The target was an HPt domain-containing protein from Woeseia oceani.

Target sequence: MDHSQENYAERHGRVPGSMSAMTTVDIADPFARQLMARYLSHRQQDLIEMRRAVANDDFDTIKLTGHNMHGSGSAYGLDRISELGAGLETAAIRQDRQAISGLIDDLERFVRELSIA

Starting antibody Fv, with each chain numbered sequentially: VH: QVQLQQSGAELVRPGASVTLSCKASGYGSSGIFIHWVKQTPVHGLEWIGTIHLKDGIIAYNQKFKGKAILTAGKSSSTAYMELRSLTSEDSAVYYCTGSLYSKEYWGQGTLVTVSA VL: DVVMTQTPLSLPVSLGDQASISCRSSQSIVDSDGQTWLHWYLQKPGQSPNLLIYKVSNRASGVPDRFSGSGSGTDFTLKISRVEAEDLGVYFCSQFSNNQITFGGGTKLEIK

Structure prediction before any mutation:
Amino acid sequence: MDHSQENYAERHGRVPGSMSAMTTVDIADPFARQLMARYLSHRQQDLIEMRRAVANDDFDTIKLTGHNMHGSGSAYGLDRISELGAGLETAAIRQDRQAISGLIDDLERFVRELSIA
Amino acid sequence: QVQLQQSGAELVRPGASVTLSCKASGYGSSGIFIHWVKQTPVHGLEWIGTIHLKDGIIAYNQKFKGKAILTAGKSSSTAYMELRSLTSEDSAVYYCTGSLYSKEYWGQGTLVTVSA
Amino acid sequence: DVVMTQTPLSLPVSLGDQASISCRSSQSIVDSDGQTWLHWYLQKPGQSPNLLIYKVSNRASGVPDRFSGSGSGTDFTLKISRVEAEDLGVYFCSQFSNNQITFGGGTKLEIK
Repeated sequence: MDHSQENYAERHGRVPGSMSAMTTVDIADPFARQLMARYLSHRQQDLIEMRRAVANDDFDTIKLTGHNMHGSGSAYGLDRISELGAGLETAAIRQDRQAISGLIDDLERFVRELSIA
Repeated sequence: QVQLQQSGAELVRPGASVTLSCKASGYGSSGIFIHWVKQTPVHGLEWIGTIHLKDGIIAYNQKFKGKAILTAGKSSSTAYMELRSLTSEDSAVYYCTGSLYSKEYWGQGTLVTVSA
Repeated sequence: DVVMTQTPLSLPVSLGDQASISCRSSQSIVDSDGQTWLHWYLQKPGQSPNLLIYKVSNRASGVPDRFSGSGSGTDFTLKISRVEAEDLGVYFCSQFSNNQITFGGGTKLEIK
């Protein structure tokens, strides 16, 4: 549980290392690695939709998208996506455009860095 | 702890469709991959397909494309499998299974009997 | 498709015997990261399969140390050092590779 986080700093300290989330977390389901590219392509679609949603003050879309990211990232060994999702959900509830835009930028950077690896 | 609870036995006619369910509980805020497996005495265990409950991403065994349709409920706690155009070859026990933290969990199985 | 061939189909034993079950894949099942997703299951009568060994040689939680798994490439073995009554049932291997899960045909461990 949080104890799955025992080496959290070590894993994340090896960035572009959330590959450490794929290699150092004991992921019991082999489909996590195999479906990673498809999972990340959905996040690229999320980036497009969320930028449109922010421009239109559609915080409900941001909240739902963040909620789904929060519930899915860790299953793929991508704890950072789960963290960003939780942040987006919280920022959408507060209607905090600046926080939302920053989190969207962080997600875009993270997904881009994983694609290079 | 994770539990997978499957829907009850089905007795259905050839040509009909049936939808089976698998309710996952105890996995916390993380989503879980649910795998569907068919078991018959003749063919043993066969993987049908896999779905992630939170994002809905699906992988199918090519043998079962068109026969099985996997979905996830809106609450993201229940996986569904629709079996279409049933024949006697679809009579089987169907399991759902998933893994979390190096443990693997199996539902109790759902018996489907297709009676001509 | 990767075919998993288990031998023997039936393995009669006396309690306390050693038992050995073989699972052979039609091709290497080592993935690009060097992992081998070969698992062993026990299915007792009227029950769902239960995971015994994951990734060739790792015992699942609560599995006694009399169970051991070994192998590489295409040849894999499950051993039980001293068979007990609760070990009776059907054993399956499974593998994941190339976006597919396939199972061996099963080995029934039963009393002579």

All structures and binding effects described here were computed, not measured.

## Step 1: Y101P and K55V

Heavy-chain Y101P was combined with light-chain K55V. Tyr101 had only grazed target Met1 and Ser4, and Lys55 target Asp26. Predicted affinity declined, so the starting antibody remained the working design. The variant could not be placed reliably, leaving the cause unresolved.

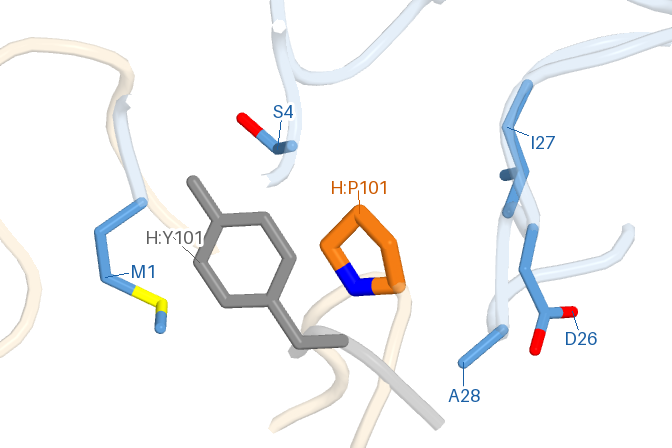
Heavy-chain Y101P overlaid on the earlier pose near target Met1, Ser4 and Asp26, with the old side chain gray, the new one orange and target residues blue. Throughout, dashed lines are the polar contacts of just the one model drawn; only those that persist from model to model count as bonds in the text.

## Step 2: H35K

Heavy-chain H35K replaced a histidine that hydrogen-bonded to target Asp29 and lay against target Phe31. The modelled grip tightened, and the substitution was kept. Lys35 formed a salt bridge with Asp29, a plausible source of the gain. The pose also shifted, however, bringing heavy-chain Phe33 and His52 against target Leu35.

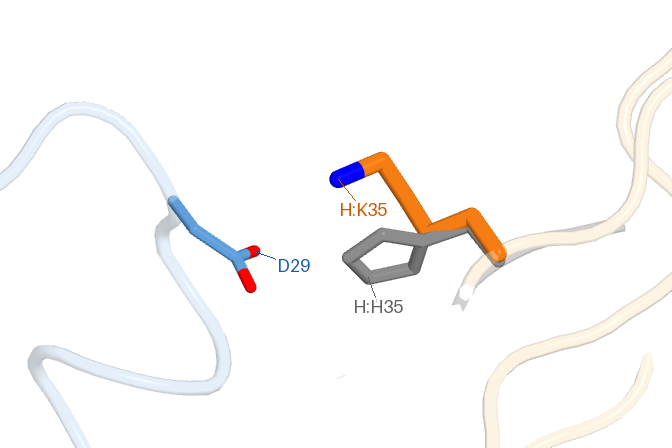
Heavy-chain H35K beside target Asp29, with the old binder overlaid on the new pose.

## Step 3: G31A and S99T

Heavy-chain G31A and S99T altered a glycine that shared a backbone hydrogen bond with target Ala75 and a serine touching target Asp29. The pair was essentially neutral for predicted binding and was not retained. Ala31 kept the bond, while Thr99 additionally reached target Ala28, apparently to little effect.

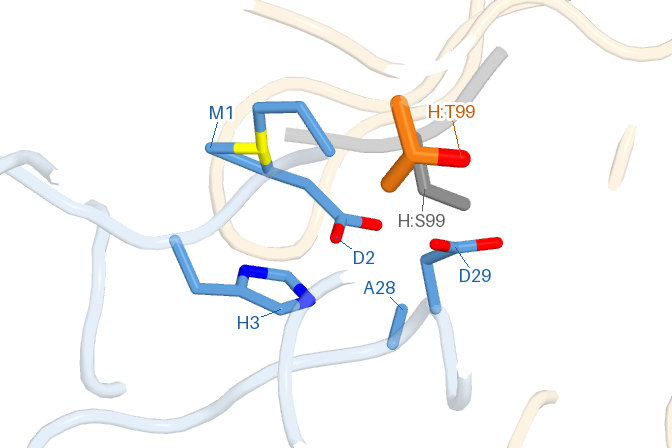
Heavy-chain S99T near target Ala28 and Asp29.

## Step 4: W37H

Light-chain W37H changed a framework tryptophan resting against target Ala28, Asp29, Pro30 and Arg33. Computed affinity fell sharply, and Trp37 stayed. No reliable pose emerged, but the smaller, more polar histidine probably could not cover the surface spanned by the indole ring.

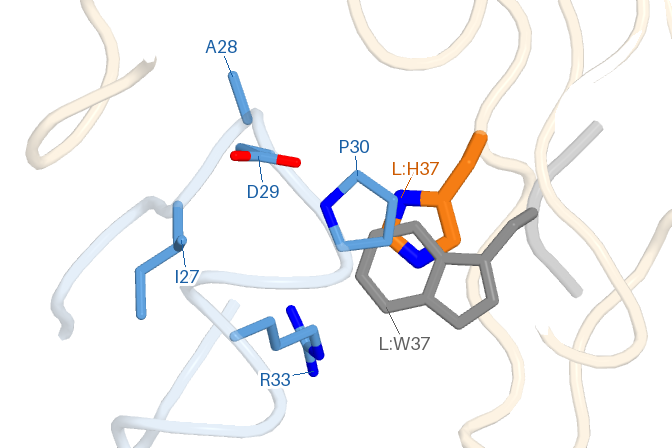
Light-chain W37H among target Ala28, Asp29, Pro30 and Arg33.

## Step 5: S30G and Y101W

This step paired heavy-chain S30G and Y101W. Ser30 had brushed target Ser74 and Ala75, while Tyr101 now touched target Val25 and hydrogen-bonded to the target backbone at Ala28 and Gly77. The predicted grip loosened, and both substitutions were discarded. The pose was uncertain. Tryptophan may have been too bulky, or glycine may have made its loop too flexible.

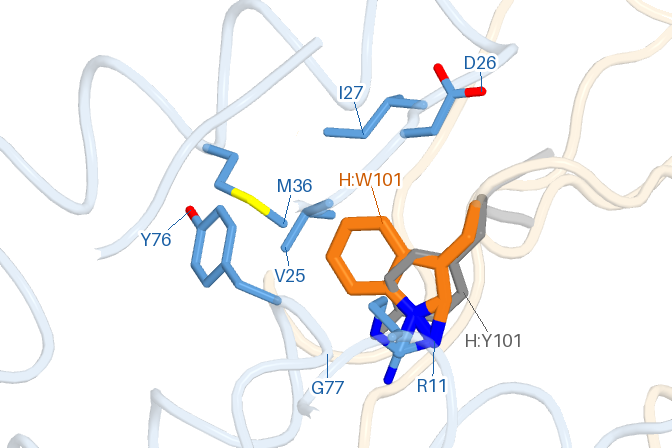
Heavy-chain Y101W near target Val25, Met36 and Gly77.

## Step 6: D55L

Heavy-chain D55L removed an aspartate hydrogen-bonded to target Tyr76. This was a gain for predicted binding and entered the working design. Leu55 lay against target Leu35 and Tyr76, suggesting that this patch suited a hydrophobic side chain better than a charge that is costly to desolvate. Elsewhere, heavy-chain Tyr101 reached target Met36, and heavy-chain Ser102 hydrogen-bonded to target Glu10.

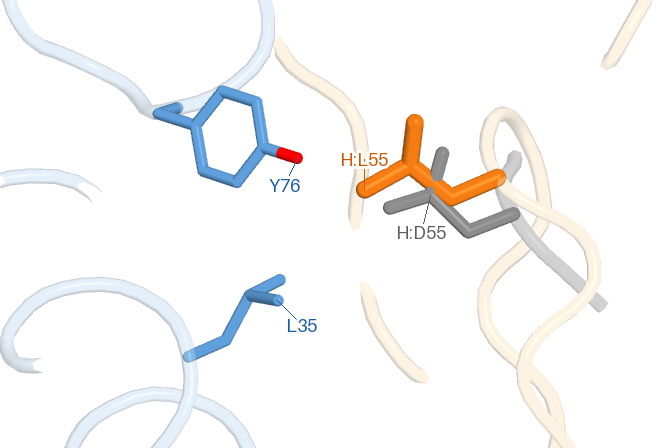
Heavy-chain D55L beside target Leu35 and Tyr76.

## Step 7: L100D

Heavy-chain L100D replaced a leucine in marginal contact with target Gly13. Predicted affinity dropped steeply, and the substitution was rejected. Asp100 found no stable partner, and the pose shifted, separating heavy-chain Tyr101 from target Ala9 and Gly13, and heavy-chain Ser102 from target Glu10. The leucine may therefore have supported the shape of CDR-H3.

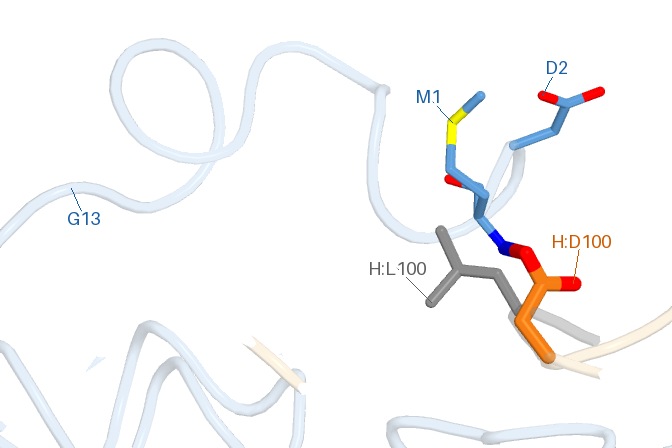
Heavy-chain L100D near target Met1, Asp2 and Gly13.

## Step 8: K35H and Y101F

The heavy-chain reversion K35H accompanied heavy-chain Y101F. Lys35 had formed the salt bridge to target Asp29. Tyr101 had touched target Ala9, Gly13, Arg14, Val25 and Met36, besides bonding to Ala28 and Gly77. The modelled grip was tighter than before, and both substitutions were carried forward.

His35 regained its hydrogen bond to target Asp29 and its contact with Phe31. Phe101 kept target Val25 and the backbone bond to Ala28 but, lacking a hydroxyl, lost the bond to Gly77. Since lysine had earlier outperformed histidine, the more easily buried phenylalanine may have helped, although neither contribution was isolated here.

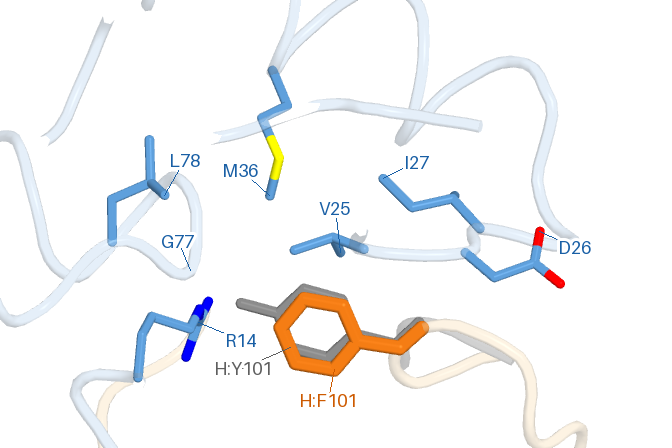
Heavy-chain Y101F near target Val25, Met36 and Gly77.

## Step 9: S29A and G31I

Heavy-chain S29A and G31I changed a serine skirting target Ser74, Ala75 and Asp79, and the glycine bonded to the Ala75 backbone. The pair amounted to a loss for computed binding and was dropped. Neither new residue held a stable target contact, and heavy-chain Trp47 left target Phe31, although heavy-chain Ile32 and His52 gained contacts. The branched isoleucine may have disfavored a backbone geometry that glycine and alanine allowed.

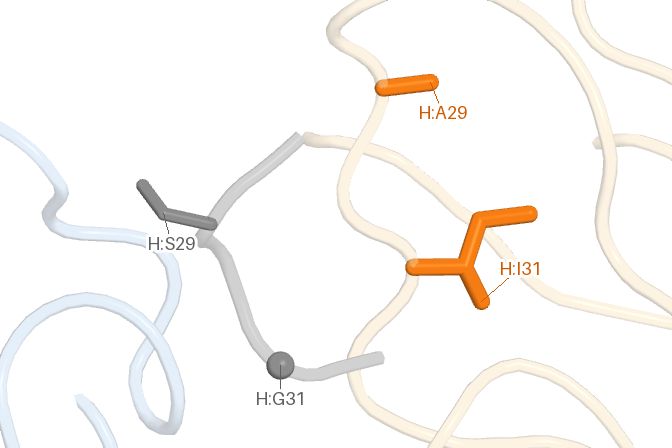
Heavy-chain S29A and G31I, with the old binder overlaid on the new pose.

## Step 10: F101L and S102T

Heavy-chain F101L and S102T were made together. Phe101 had engaged target Val25 and Ala28, while Ser102 touched target Asp26 and shared a backbone hydrogen bond with it. Predicted affinity held about steady, and the working design was unchanged. Leu101 kept the bond to target Ala28 and contacted Ala9, Gly13, Arg14 and Ile27, whereas Thr102 touched Asp26 without the backbone bond. Gains and losses may have cancelled.

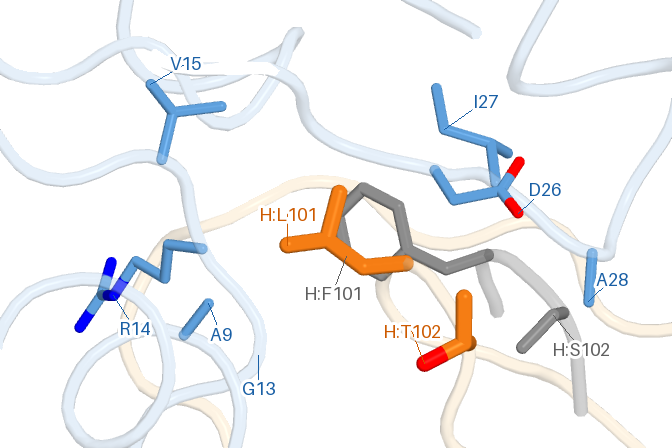
Heavy-chain F101L and S102T near target Arg14, Asp26, Ile27 and Ala28.

## Step 11: N99R

Light-chain N99R replaced an asparagine at the fringe of target Phe31 and Gln34. The computed grip was neither appreciably tighter nor looser, and Asn99 stayed. Arg99 merely grazed Phe31, its charge apparently finding no partner.

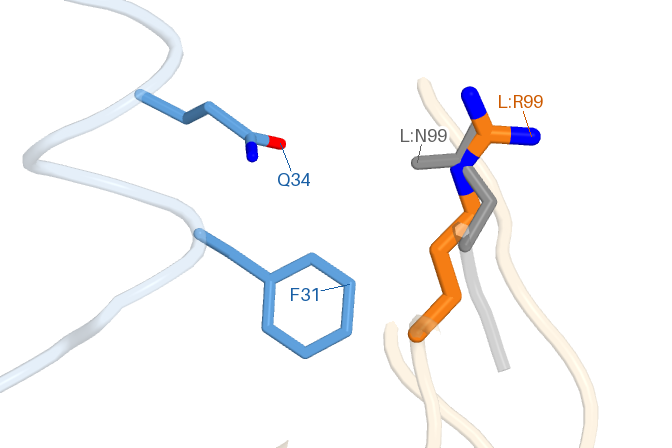
Light-chain N99R near target Phe31 and Gln34.

## Step 12: F101G and Y54W

Heavy-chain F101G removed the ring lying on target Val25, while light-chain Y54W replaced a tyrosine that hydrogen-bonded to target Asp26 and rested against Asp26 and Ala28. Together they were a large loss for predicted binding and were discarded. The antibody adopted a different pose, with Gly101 scarcely reaching Asp26 and Trp54 making no lasting contact. Losing either the phenyl ring or the tyrosine hydroxyl could have contributed.

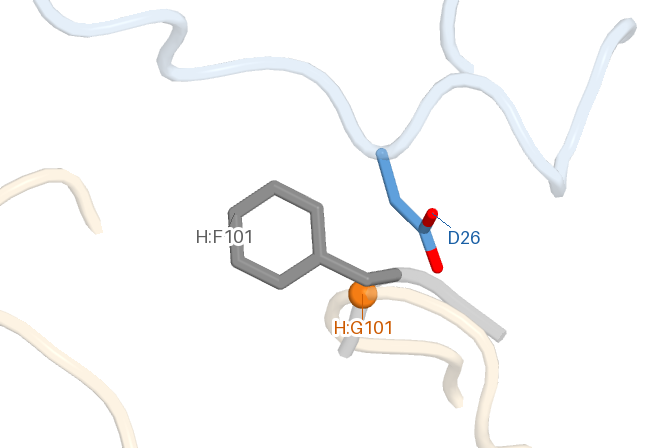
Heavy-chain F101G near target Asp26, with the old binder overlaid on the new pose.

## Step 13: L55I and F101V

Heavy-chain L55I and F101V altered the side chains resting on target Tyr76 and Val25, respectively. Modelled affinity declined greatly, and neither was kept. Ile55 only brushed target Leu35, and Val101 retained just its backbone bond to target Ala28. Backbone bonds from heavy-chain Gly31 to target Ala75 and from heavy-chain Ser102 to target Asp26 also disappeared. Both new residues branch close to the backbone, which may have spoiled the fit at either site.

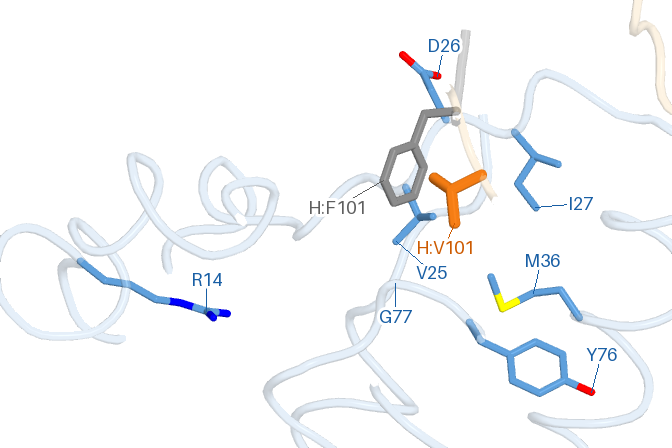
Heavy-chain F101V near target Val25, Ile27 and Met36.

## Step 14: Y54E and F96W

Light-chain Y54E and F96W replaced the tyrosine on target Asp26 and Ala28 and a phenylalanine against target Pro30, Phe31 and Gln34. The predicted grip was far looser, and the pair was rejected. No dependable pose was obtained. Glutamate might have been repelled by Asp26, and tryptophan might have crowded the target helix.

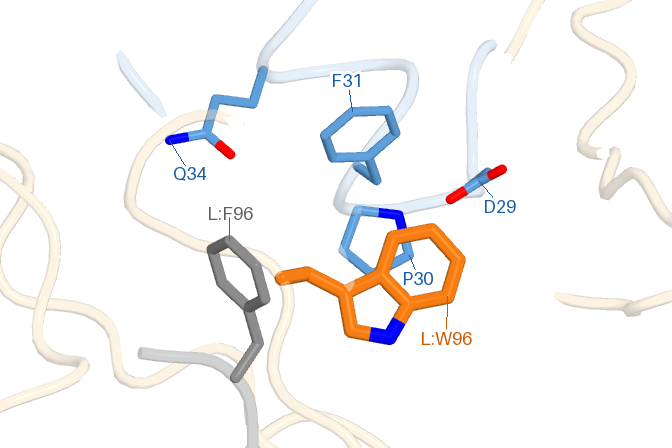
Light-chain F96W near target Pro30, Phe31 and Gln34.

## Step 15: S102T and Q35I

Heavy-chain S102T was paired with light-chain Q35I. Ser102 had touched target Asp26 and bonded to its backbone, and Gln35 had lain against target Arg33. The combination was a gain for computed binding and became the working design. Both positions kept their partners, although Thr102 lost the backbone bond. Ile35 may have suited the aliphatic stem of Arg33, but the contacts did not clearly explain the gain, and neither substitution was tested alone.

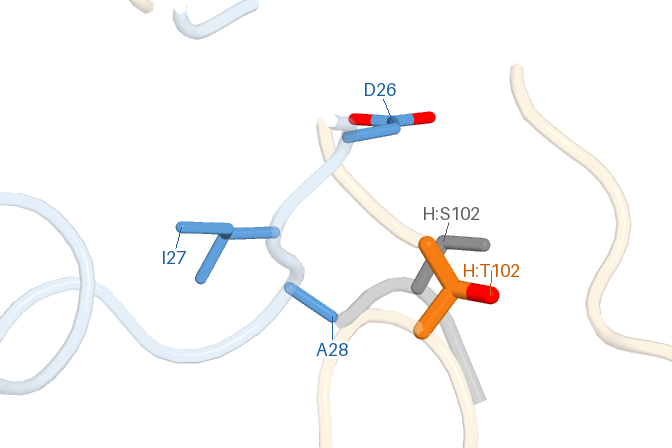
Heavy-chain S102T beside target Asp26, Ile27 and Ala28.

## Step 16: F101G and K103R

Heavy-chain F101G was combined with heavy-chain K103R. Phe101 had touched target Val25 and Gly77 and bonded to the Ala28 backbone, whereas Lys103 had no consistent partner. Predicted affinity declined, and the working design stood. Gly101 preserved the backbone bond and Arg103 remained unengaged, so the missing ring was the likelier, though unproven, cause.

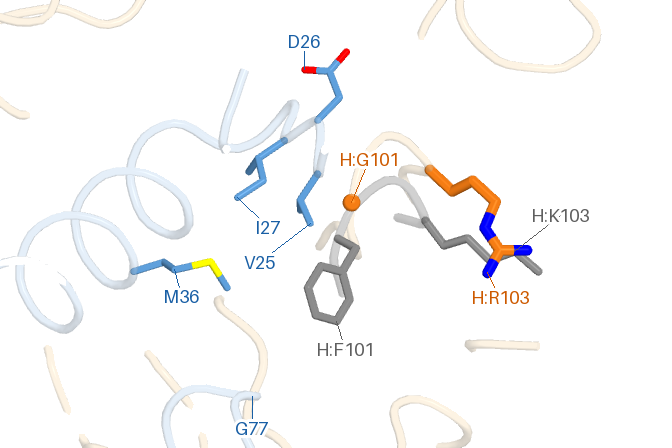
Heavy-chain F101G and K103R near target Val25, Asp26 and Gly77.

## The resulting design

The best design carried heavy-chain D55L, Y101F and S102T with light-chain Q35I. Its interface was modelled with confidence, and it was predicted to bind far better than the starting antibody.

Final sequence: VH: QVQLQQSGAELVRPGASVTLSCKASGYGSSGIFIHWVKQTPVHGLEWIGTIHLKLGIIAYNQKFKGKAILTAGKSSSTAYMELRSLTSEDSAVYYCTGSLFTKEYWGQGTLVTVSA VL: DVVMTQTPLSLPVSLGDQASISCRSSQSIVDSDGITWLHWYLQKPGQSPNLLIYKVSNRASGVPDRFSGSGSGTDFTLKISRVEAEDLGVYFCSQFSNNQITFGGGTKLEIK

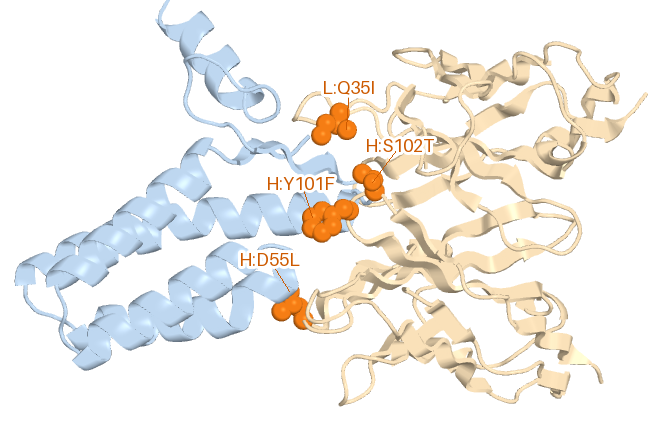
The whole final complex, with the target pale blue, the binder pale orange and side chains differing from the start as orange spheres.

The predictions favored an antibody that surrounded the target segment from Val25 to Leu35 with aromatic and aliphatic side chains. Target Phe31 was central, meeting heavy-chain Phe33, His35 and Trp47 and light-chain Phe96 and Ile101, while light-chain Trp37 covered target Ala28 to Pro30 and Arg33. The target's charges had complementary partners: heavy-chain histidine or lysine at position 35 for Asp29, light-chain Tyr54 and Lys55 for Asp26, and light-chain Asp33 for Arg33.

In the heavy chain, the predictions favored leucine at position 55 against target Tyr76, a small residue at 31, and phenylalanine, or possibly leucine, at 101. Heavy-chain Thr102 was favored together with light-chain Ile35. The predictions argued most directly against histidine at light-chain 37 and aspartate at heavy-chain 100. On the weaker evidence of paired substitutions, they also discouraged replacing light-chain Tyr54 or Phe96, placing isoleucine at heavy-chain 31 or 55, and placing glycine, proline, valine or tryptophan at heavy-chain 101.